Designing a minibinder for an NTF2-related export protein

How can a small helical protein grip a surface where aromatic rings and small nonpolar side chains lie among charges and exposed backbone groups? It must cover the oily parts without leaving polar atoms cut off from both water and a partner. That is the problem posed by this site on an NTF2-related export protein from leotiomyceta. Every structure and outcome here is a prediction, and none rests on a binding measurement.

Target sequence: MADFESIASTPPTHNPTINHGTDQPAEQFVEFYYKAFDSDRNSLAALYGHDSMLTFEASPSQGVGNIIQKLQELPFKQVQHQVATLDAQPSDERGGILVVVSGALLVEEERRPMSYAQTFQLKPRDGSYYVFNDVFRLVYPAA

Starting binder, 63 residues with two helices: SSEEEEEEYLLKLLPKEAKKLKKKLEKLIKESKGGELSEEAQEMLKFFQFFMMQYRAFKKSVQ

Backbone model:
């Protein structure tokens, strides 16, 4: 059983704040993910594989090529993800991680941030992780 | 197979992306003052290191 902490031996920081936040692989992965999304979306290709699935606002894409194309086609080009909450726990007995994020998406030309929720299922790959499942939703008031 | 097609896509894309990121990092390092990396350079270094970790993991997974 690979566990969360064996992956935490990947570089950047150790922080004594405790186990729920600062040196977990999931937080580091999500930080990288949103930095890449917000500044250089082609770099996200390194995080997906042939068996990856993205559902973006109920629109599914499978495989890294289709996923990157989907993200490049989104109508907003300059955005910033802000993370308000992040929860991570094992998704299985084989070292996968379920990550649930909520936060705000700042679009340069929009006046108000848009709330979002995103769920990642990360799978181990050669000492790191890749995104196996990815579900993204903008959160709206009911009409 | 679709797995082979995705691997070929990544084998073309990821080296190009790595080169672009390396150039961005080198520029920021040259622009840093006093020999100490600027905050922007430090963030770019962290980003580049993480990208390269993922890229190396991909390469190792390909036969």
């Amino acid at each position: 059983m690979a566990d969360f902490e064996s992956i935490a031996s990947t570089p950047p920081t150790h922080n004594p704040t405790i186990n729920h936040g600062t040196d977990q692989p999931a937080e580091q992965f999500v930080e990288f993910y949103y930095k890449a999304f917000d500044s250089d979306r082609n770099s996200l290709a390194a995080l997906y594989g042939h068996d990856s699935m993205l559902t973006f606002e109920a629109s599914p894409s499978q495989g890294v090529g289709n996923i990157i194309q989907k993200l490049q086609e989104l109508p907003f080009k300059q955005v910033q993800h802000q993370v308000a909450t992040l929860d991570a726990q094992p998704s299985d007995e084989r070292g996968g991680i379920l990550v649930v994020v909520s936060g705000a998406l700042l679009v340069e030309e929009e006046r108000r941030p848009m709330s979002y929720a995103q769920t990642f299922q990360l799978k181990p790959r050669d000492g790191s992780y890749y995104v196996f499942n990815d579900v993204f939703r903008l959160v709206y008031p009911a009409a | 197979s679709s797995e082979e097609e995705e691997e070929e896509y990544l084998l073309k894309l990821l080296p190009k992306e790595a080169k672009k990121l390396k150039k961005k990092l080198e520029k920021l390092i040259k622009e840093s003052k006093g020999g100490e990396l600027s905050e922007e350079a430090q963030e770019m270094l962290k980003f580049f290191q993480f990208f390269m970790m993922q890229y190396r993991a991909f390469k190792k997974s390909v036969q």

Each variant is built on and compared with the reference, the best design so far. Residues belong to the binder unless marked as the target's.

Q: Tyr9 in helix 1 rests on target Val64 and Gly65, while Ala57 in helix 2 grazes target Arg125 and Asp126. What follows from Tyr9 to Asn with Ala57 to Arg?

A: The variant ranks worse than the start, and its position on the target is uncertain. Losing the ring may uncover a nonpolar patch, or the new arginine may repel target Arg125.

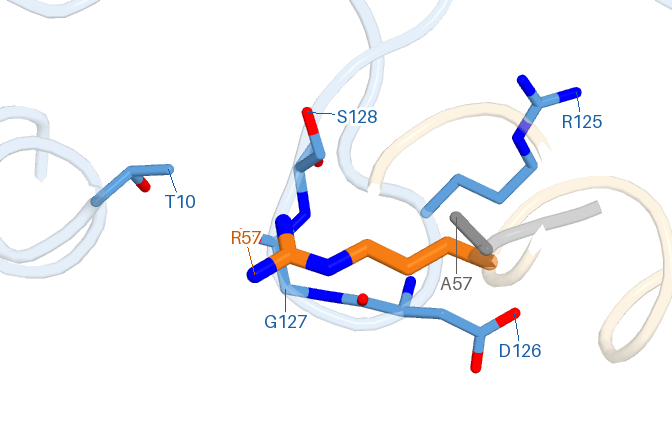
Ala57 to Arg overlaid on the reference pose near target Arg125 and Asp126, with the old side chain gray, the new one orange and target residues blue. In every panel, a dashed line is a polar contact in that particular model; the text counts only contacts that most of the models share.

Q: Glu3 touches target His50, and Phe50 in helix 2 lies against target Gln28, Phe29 and Phe32. How does Glu3 to Lys with Phe50 to Ile fare?

A: It scores below the start, with no reliable binding geometry. Isoleucine may fit the target's rings less well than phenylalanine, though the charge reversal could also be responsible.

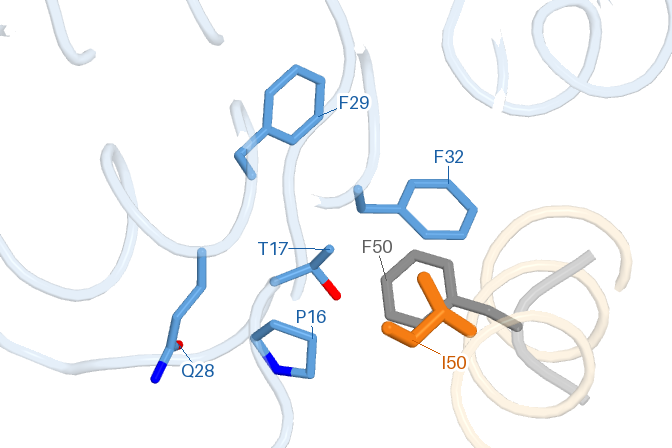
Phe50 to Ile beside target Gln28, Phe29 and Phe32.

Q: Tyr9 covers target Val64 and Gly65, Met53 meets target Ser128, and Ala57 skims the same loop. What about Tyr9 to Gln, Met53 to Gln and Ala57 to Tyr?

A: The combination is predicted to be damaging, so the start remains the reference. No dependable complex emerges; lost aromatic contact at position 9 and crowding at 57 are both plausible.

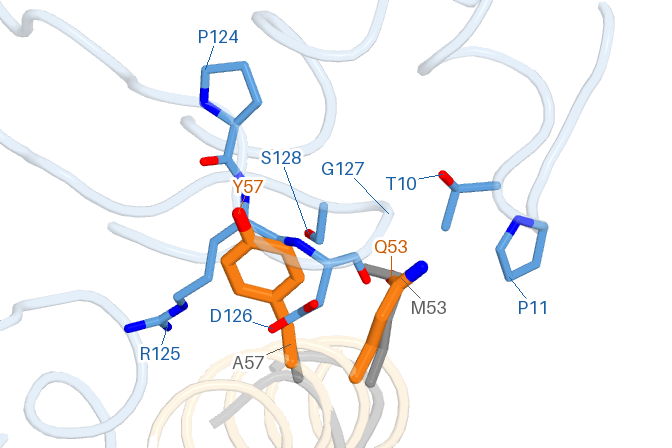
Met53 to Gln and Ala57 to Tyr, overlaid on the reference pose near target Arg125 through Ser128.

Q: Tyr9 sits on target Val64 and Gly65, whereas Phe58 in helix 2 has no consistent partner. What happens with Tyr9 to Trp and Phe58 to Tyr?

A: Predicted affinity increases greatly, and this variant becomes the reference. Trp9 keeps both contacts and reaches target Ile68, Tyr58 meets target Arg125, and Glu3 gains a hydrogen bond to target His50. The larger side chains probably bury more surface, but their contributions cannot be separated.

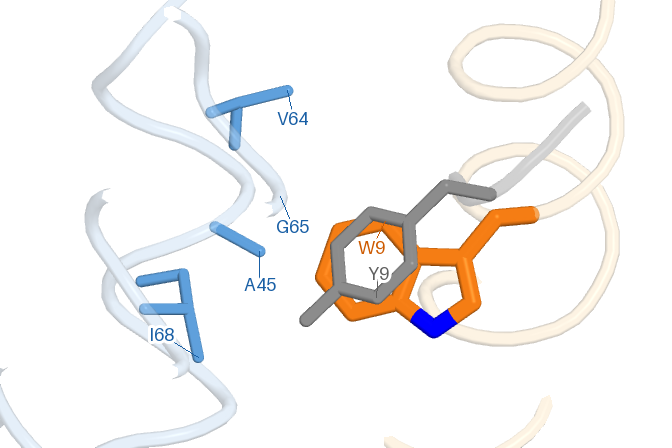
Tyr9 to Trp beside target Val64, Gly65 and Ile68.

Q: Glu6 in helix 1 touches target His50, Gly63 and Val64 and hydrogen-bonds to the target backbone at Val64 and Gly65. Leu25 contacts target Phe4, and Met53 target Ser128. How do Glu6 to Trp, Leu25 to Ala and Met53 to Glu compare?

A: Together they score far below the reference, and the binder cannot be placed reliably. Tryptophan's side chain cannot accept backbone hydrogen bonds as a carboxylate does, which may explain part of the loss.

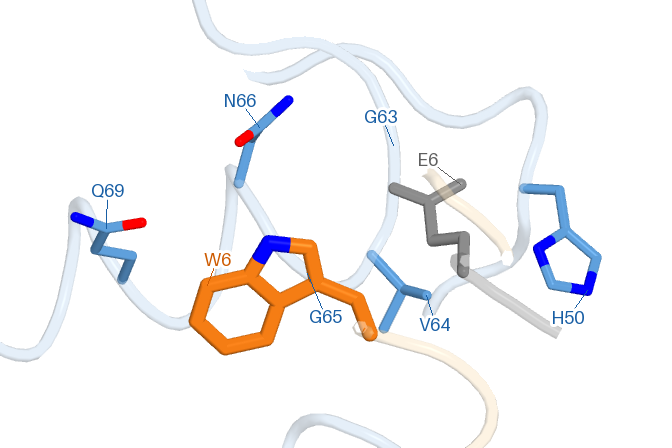
Glu6 to Trp near target His50, Val64 and Gly65.

Q: In helix 2, Phe47 covers target Phe32, Lys35 and Ala36, and Tyr58 meets target Arg125. Gln54 touches target Ala46 and Leu47 and hydrogen-bonds to target Ser128 and the Tyr129 backbone. What comes of Phe47 to Thr, Gln54 to Ser and Tyr58 to Lys?

A: Predicted affinity decreases sharply, leaving no trustworthy arrangement. Threonine and serine are probably too short to preserve these contacts, and lysine may repel target Arg125.

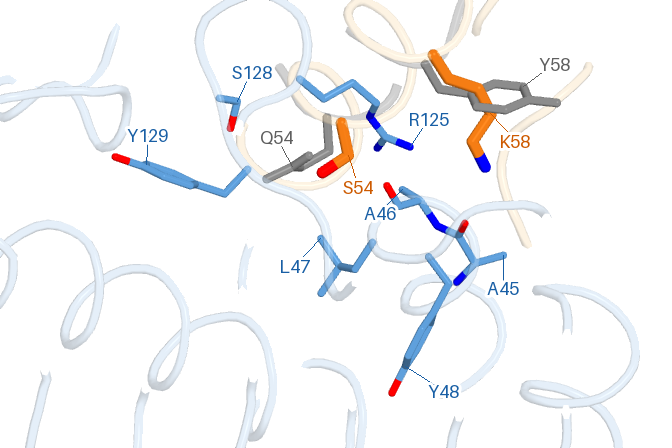
Gln54 to Ser and Tyr58 to Lys, overlaid on the reference pose near target Arg125, Ser128 and Tyr129.

Q: Leu10 lies on target Ala45 and Val64, Glu17 touches target Asn42 near the like-charged target Asp40, and Glu43 brushes target Lys35. Where do Leu10 to Ala, Glu17 to His and Glu43 to Val leave the design?

A: It ranks far worse, with its docking unresolved. Any relief of repulsion at position 17 appears to be outweighed, although the contacts do not show by what.

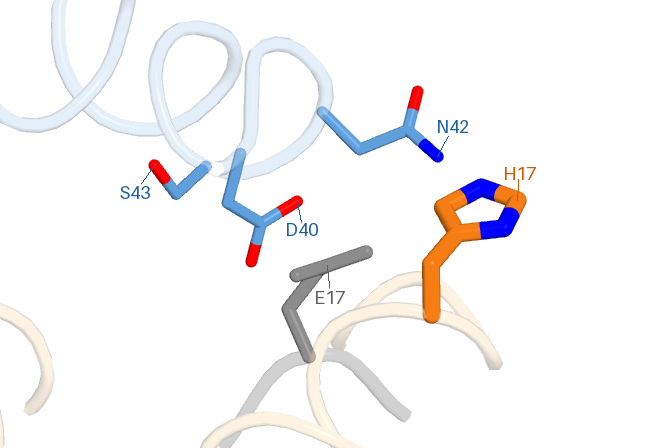
Glu17 to His overlaid on the reference pose near target Asp40, Asn42 and Ser43.

Q: Glu17 in helix 1 neighbours target Asp40 and Asn42, while Met44 in helix 2 makes no lasting target contact. What is expected of Glu17 to Asn with Met44 to Gln?

A: The pair is predicted to be severely damaging and gives no credible complex. Asparagine may be too short for useful hydrogen bonds here and is a poor helix former; Met44 might also support the binder's fold.

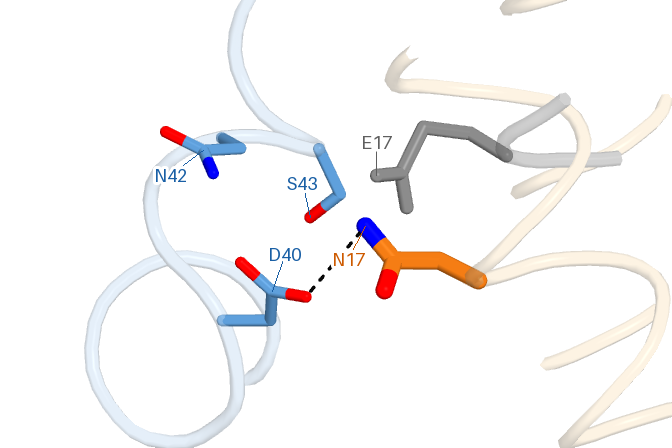
Glu17 to Asn beside target Asp40, Asn42 and Ser43.

Q: Gln54 hydrogen-bonds to target Ser128 and Tyr129, and Ser61, near the end of helix 2, touches target Arg125. How does Gln54 to Leu with Ser61 to Gln rank?

A: Far worse than the reference, with no settled placement. Leucine's side chain cannot form those hydrogen bonds, a likely cost, though added bulk at position 61 may contribute.

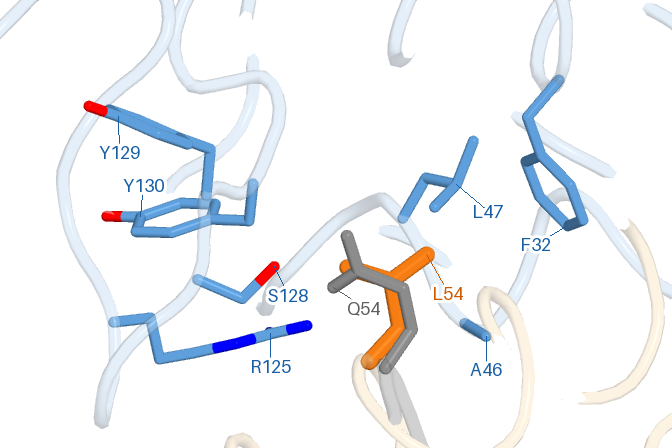
Gln54 to Leu overlaid on the reference pose near target Leu47, Ser128 and Tyr129.

Q: Ile29 in helix 1 lightly contacts target Phe4 and Ile7, and Phe48 in helix 2 rests on target Phe4 and Ala8. What results from Ile29 to Phe with Phe48 to Ile?

A: The variant scores far below the reference. Phe29 meets target Ala2 and Ile7, and Ile48 target Phe4 and Ile7. Gln49, Met52 and Met53 also gain contacts with the target's N-terminal stretch, while Tyr58 loses target Arg125. Extra contact with that stretch seems worth little, but the size of the drop is unexplained.

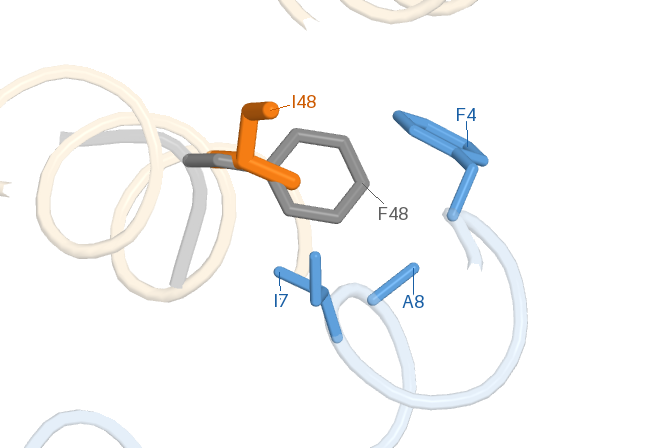
Phe48 to Ile beside target Phe4, Ile7 and Ala8.

Q: Glu6 bonds to the target backbone at Val64 and Gly65, and Trp9 covers both residues plus target Ile68. What do Glu6 to Thr and Trp9 to Tyr do?

A: Predicted affinity decreases steeply, and the modelled complex is unreliable. Returning to tyrosine probably gives up target Ile68, and threonine may be a poor substitute for a carboxylate.

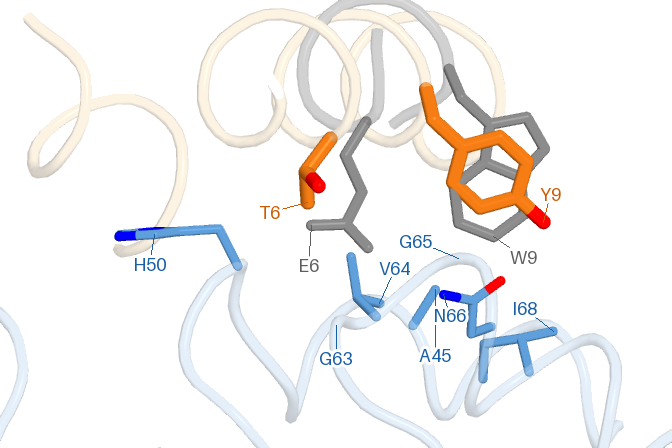
Glu6 to Thr and Trp9 to Tyr near target Val64, Gly65 and Ile68.

Q: Glu17 touches target Asn42, Leu37 in the binder's loop has no regular target partner, and Phe47 lies on target Phe32, Lys35 and Ala36. How do Glu17 to Ala, Leu37 to Glu and Phe47 to Ile fare?

A: They rank far worse and yield no convincing placement. Branched isoleucine may fail to reproduce the ring's broad contact, but the other mutations cannot be excluded.

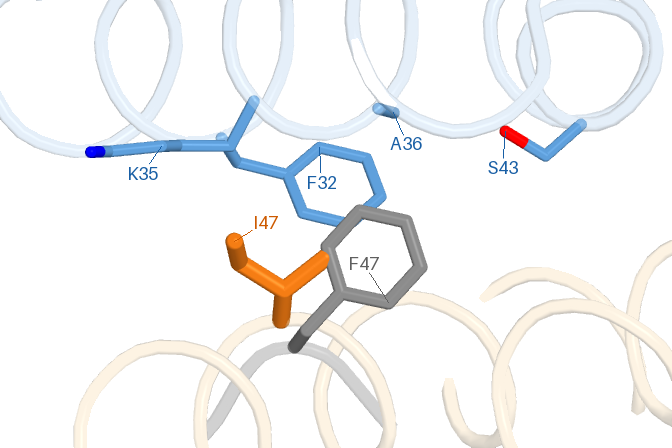
Phe47 to Ile beside target Phe32, Lys35 and Ala36.

Q: Glu6 hydrogen-bonds to the target backbone at Val64 and Gly65, and Met53 leans on target Ser128. What follows from Glu6 to Asp with Met53 to Gln?

A: This variant scores above the reference and replaces it. Asp6 still touches target His50 and Val64 but keeps only the bond to target Gly65. Gln53 just skims target Gly127 and Ser128, and Glu3 loses its hydrogen bond to target His50. These contacts do not explain the gain, although a shorter acid might cost less to hold in place.

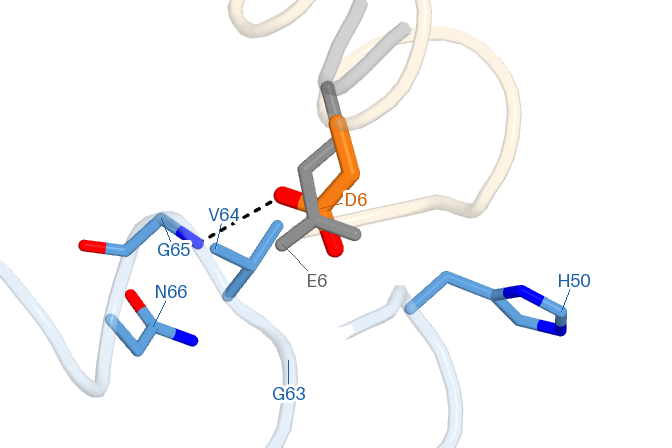
Glu6 to Asp near target His50, Val64 and Gly65.

Q: In helix 1, Leu10 contacts target Ala45 and Val64, and Lys20 forms a salt bridge with target Asp40. What about Leu10 to Met with Lys20 to Leu?

A: The pair is predicted to be highly damaging, and no clear binding mode appears. Leucine cannot keep the salt bridge, a plausible cause, though methionine's effect is not isolated.

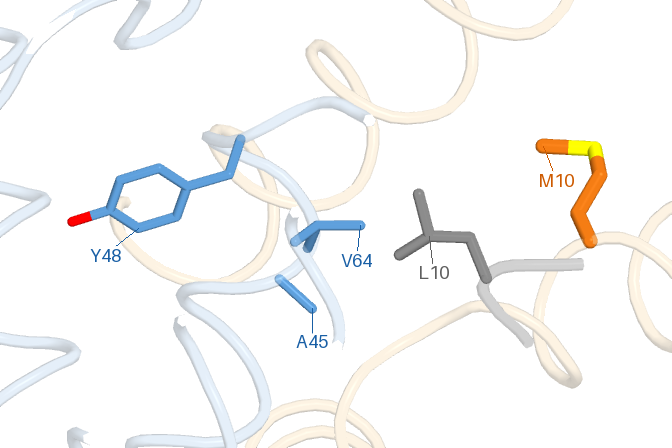
Leu10 to Met overlaid on the reference pose near target Ala45, Tyr48 and Val64.

Q: Glu3 touches target His50, and Trp9 now spans target Ala45, Val64, Gly65 and Ile68. How does Glu3 to His with Trp9 to Arg compare?

A: It scores far below the reference, with its position in doubt. Flexible, charged arginine is probably a poor replacement for a flat ring on this nonpolar patch; His3 may add to the loss.

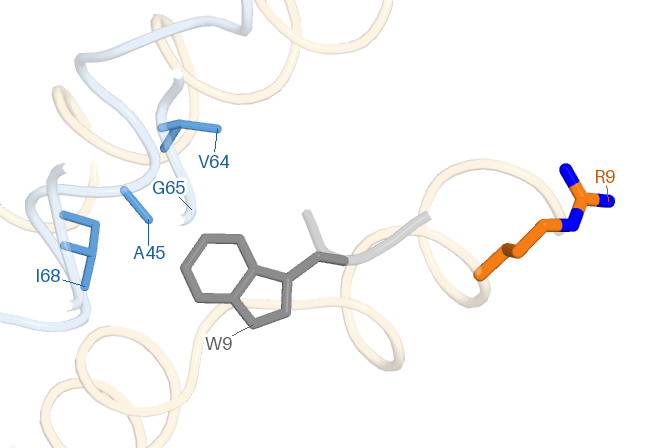
Trp9 to Arg overlaid on the reference pose near target Ala45, Val64 and Ile68.

Q: Along helix 1, Leu10 meets target Ala45 and Val64, Glu17 touches target Asn42 and Ser43 close to target Asp40, and Leu21 grazes that aspartate. What happens with Leu10 to Gly, Glu17 to Gln and Leu21 to Ile?

A: The set is predicted to be advantageous and becomes the reference. Gln17 hydrogen-bonds to target Asp40 and Ser43, Gly10 has no stable contact, and Ile21 brushes target Ser43. Asp6 adds contact with target Gly63 and a bond to the target Val64 backbone, and Lys60 gains a salt bridge to target Asp126. Trp9, Phe47 and Tyr58 lose target Ala45, Ser43 and Arg125, respectively. Glutamine plausibly turns repulsion into hydrogen bonding while keeping glutamate's reach, but no mutation can be credited alone.

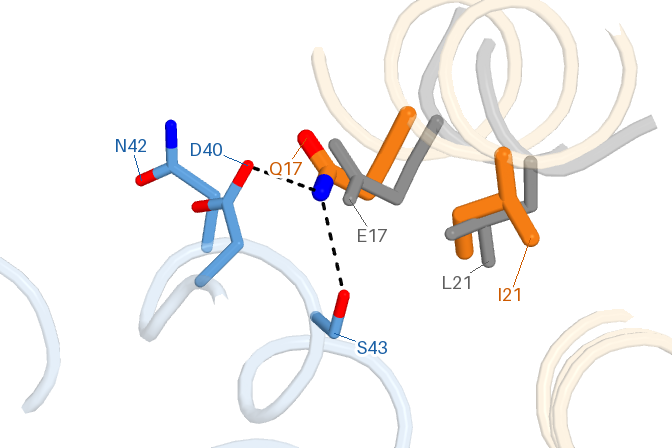
Glu17 to Gln and Leu21 to Ile beside target Asp40, Asn42 and Ser43.

Q: Glu7 just reaches target His50, Phe47 covers target Phe32, Lys35 and Ala36, and Lys60 pairs with target Asp126. What comes of Glu7 to Trp, Phe47 to Asp and Lys60 to Ala?

A: Predicted affinity decreases greatly despite new contacts. Trp7 lies on target Gly49 and His50, hydrogen-bonding to the latter, and Tyr58 meets target Val64. Asp47 forms a salt bridge with target Lys35 and still touches target Phe32, while Ala60 only grazes target Asp126. Putting a charge against a ring and losing the Lys60 salt bridge probably outweigh the additions.

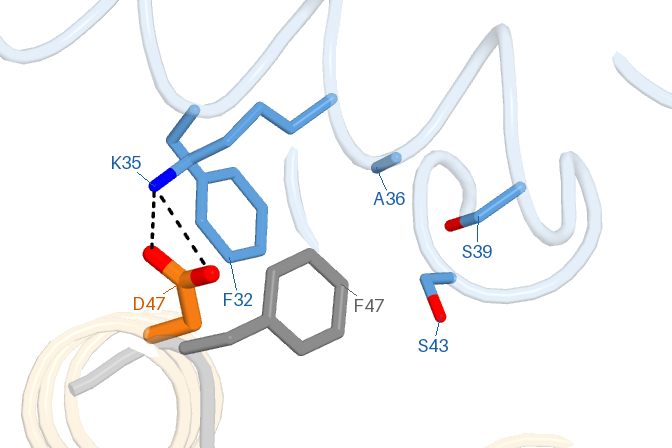
Phe47 to Asp beside target Phe32, Lys35 and Ala36.

Q: Leu14 in helix 1 rests on target Ala45 and Ala46. Gln54 touches target Ala46 and Leu47 and bonds to target Ser128. How does Leu14 to Met with Gln54 to Asn rank?

A: It ranks far worse, without a dependable structure. Asparagine keeps the amide but may fall short of its partner, and methionine may fit the alanines less snugly.

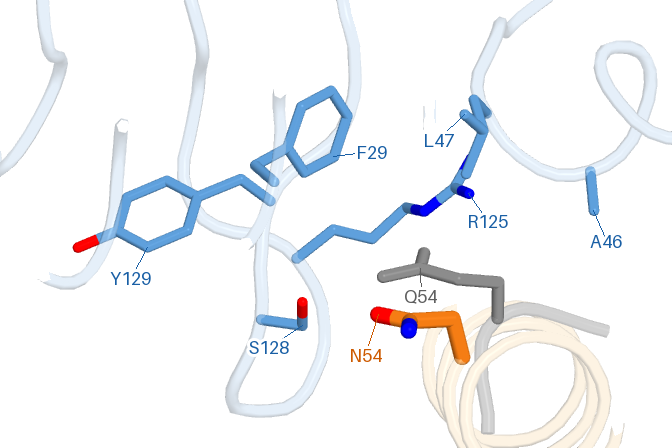
Gln54 to Asn overlaid on the reference pose near target Ala46, Leu47 and Ser128.

The best design overall ranks far better than the start and has a confidently predicted interface. It carries Glu6 to Asp, Tyr9 to Trp, Leu10 to Gly, Glu17 to Gln, Leu21 to Ile, Met53 to Gln and Phe58 to Tyr.

Final sequence: SSEEEDEEWGLKLLPKQAKKIKKKLEKLIKESKGGELSEEAQEMLKFFQFFMQQYRAYKKSVQ

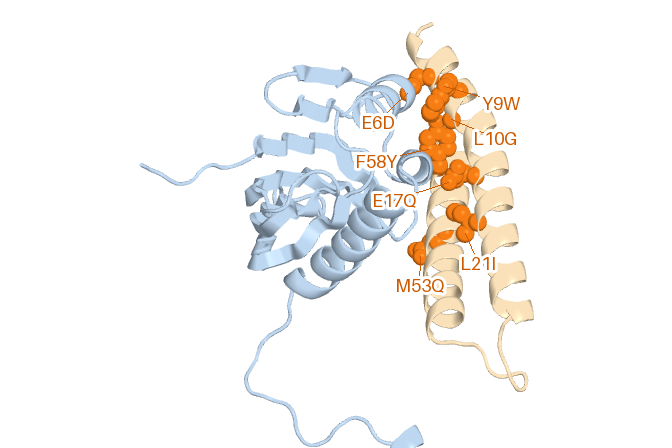
The final complex, with the target pale blue, the binder pale orange and side chains that differ from the start as orange spheres.

Because every variant combines mutations, the preferences at single positions are inferences. On helix 1, the predictions favor a carboxylate at position 6 for the target backbone at Val64 and Gly65, and tryptophan at 9 over target Val64, Gly65 and Ile68. They also favor leucine at 14 on target Ala45 and Ala46, with glutamine at 17 and lysine at 20 to complement target Asp40. Position 10 can do without a side chain, at least alongside Gln17 and Ile21.

On helix 2, the predictions favor phenylalanines at 47 and 50 around target Phe32, joined by Phe51, which no variant alters. Glutamine at 54 has the length and polarity to reach target Ser128, and lysine at 60 pairs with target Asp126. The predictions argue against replacing the interface rings with small or charged side chains, shortening Gln54 or making it nonpolar, giving up the lysine salt bridges, and counting on extra contact with the target's N-terminal stretch.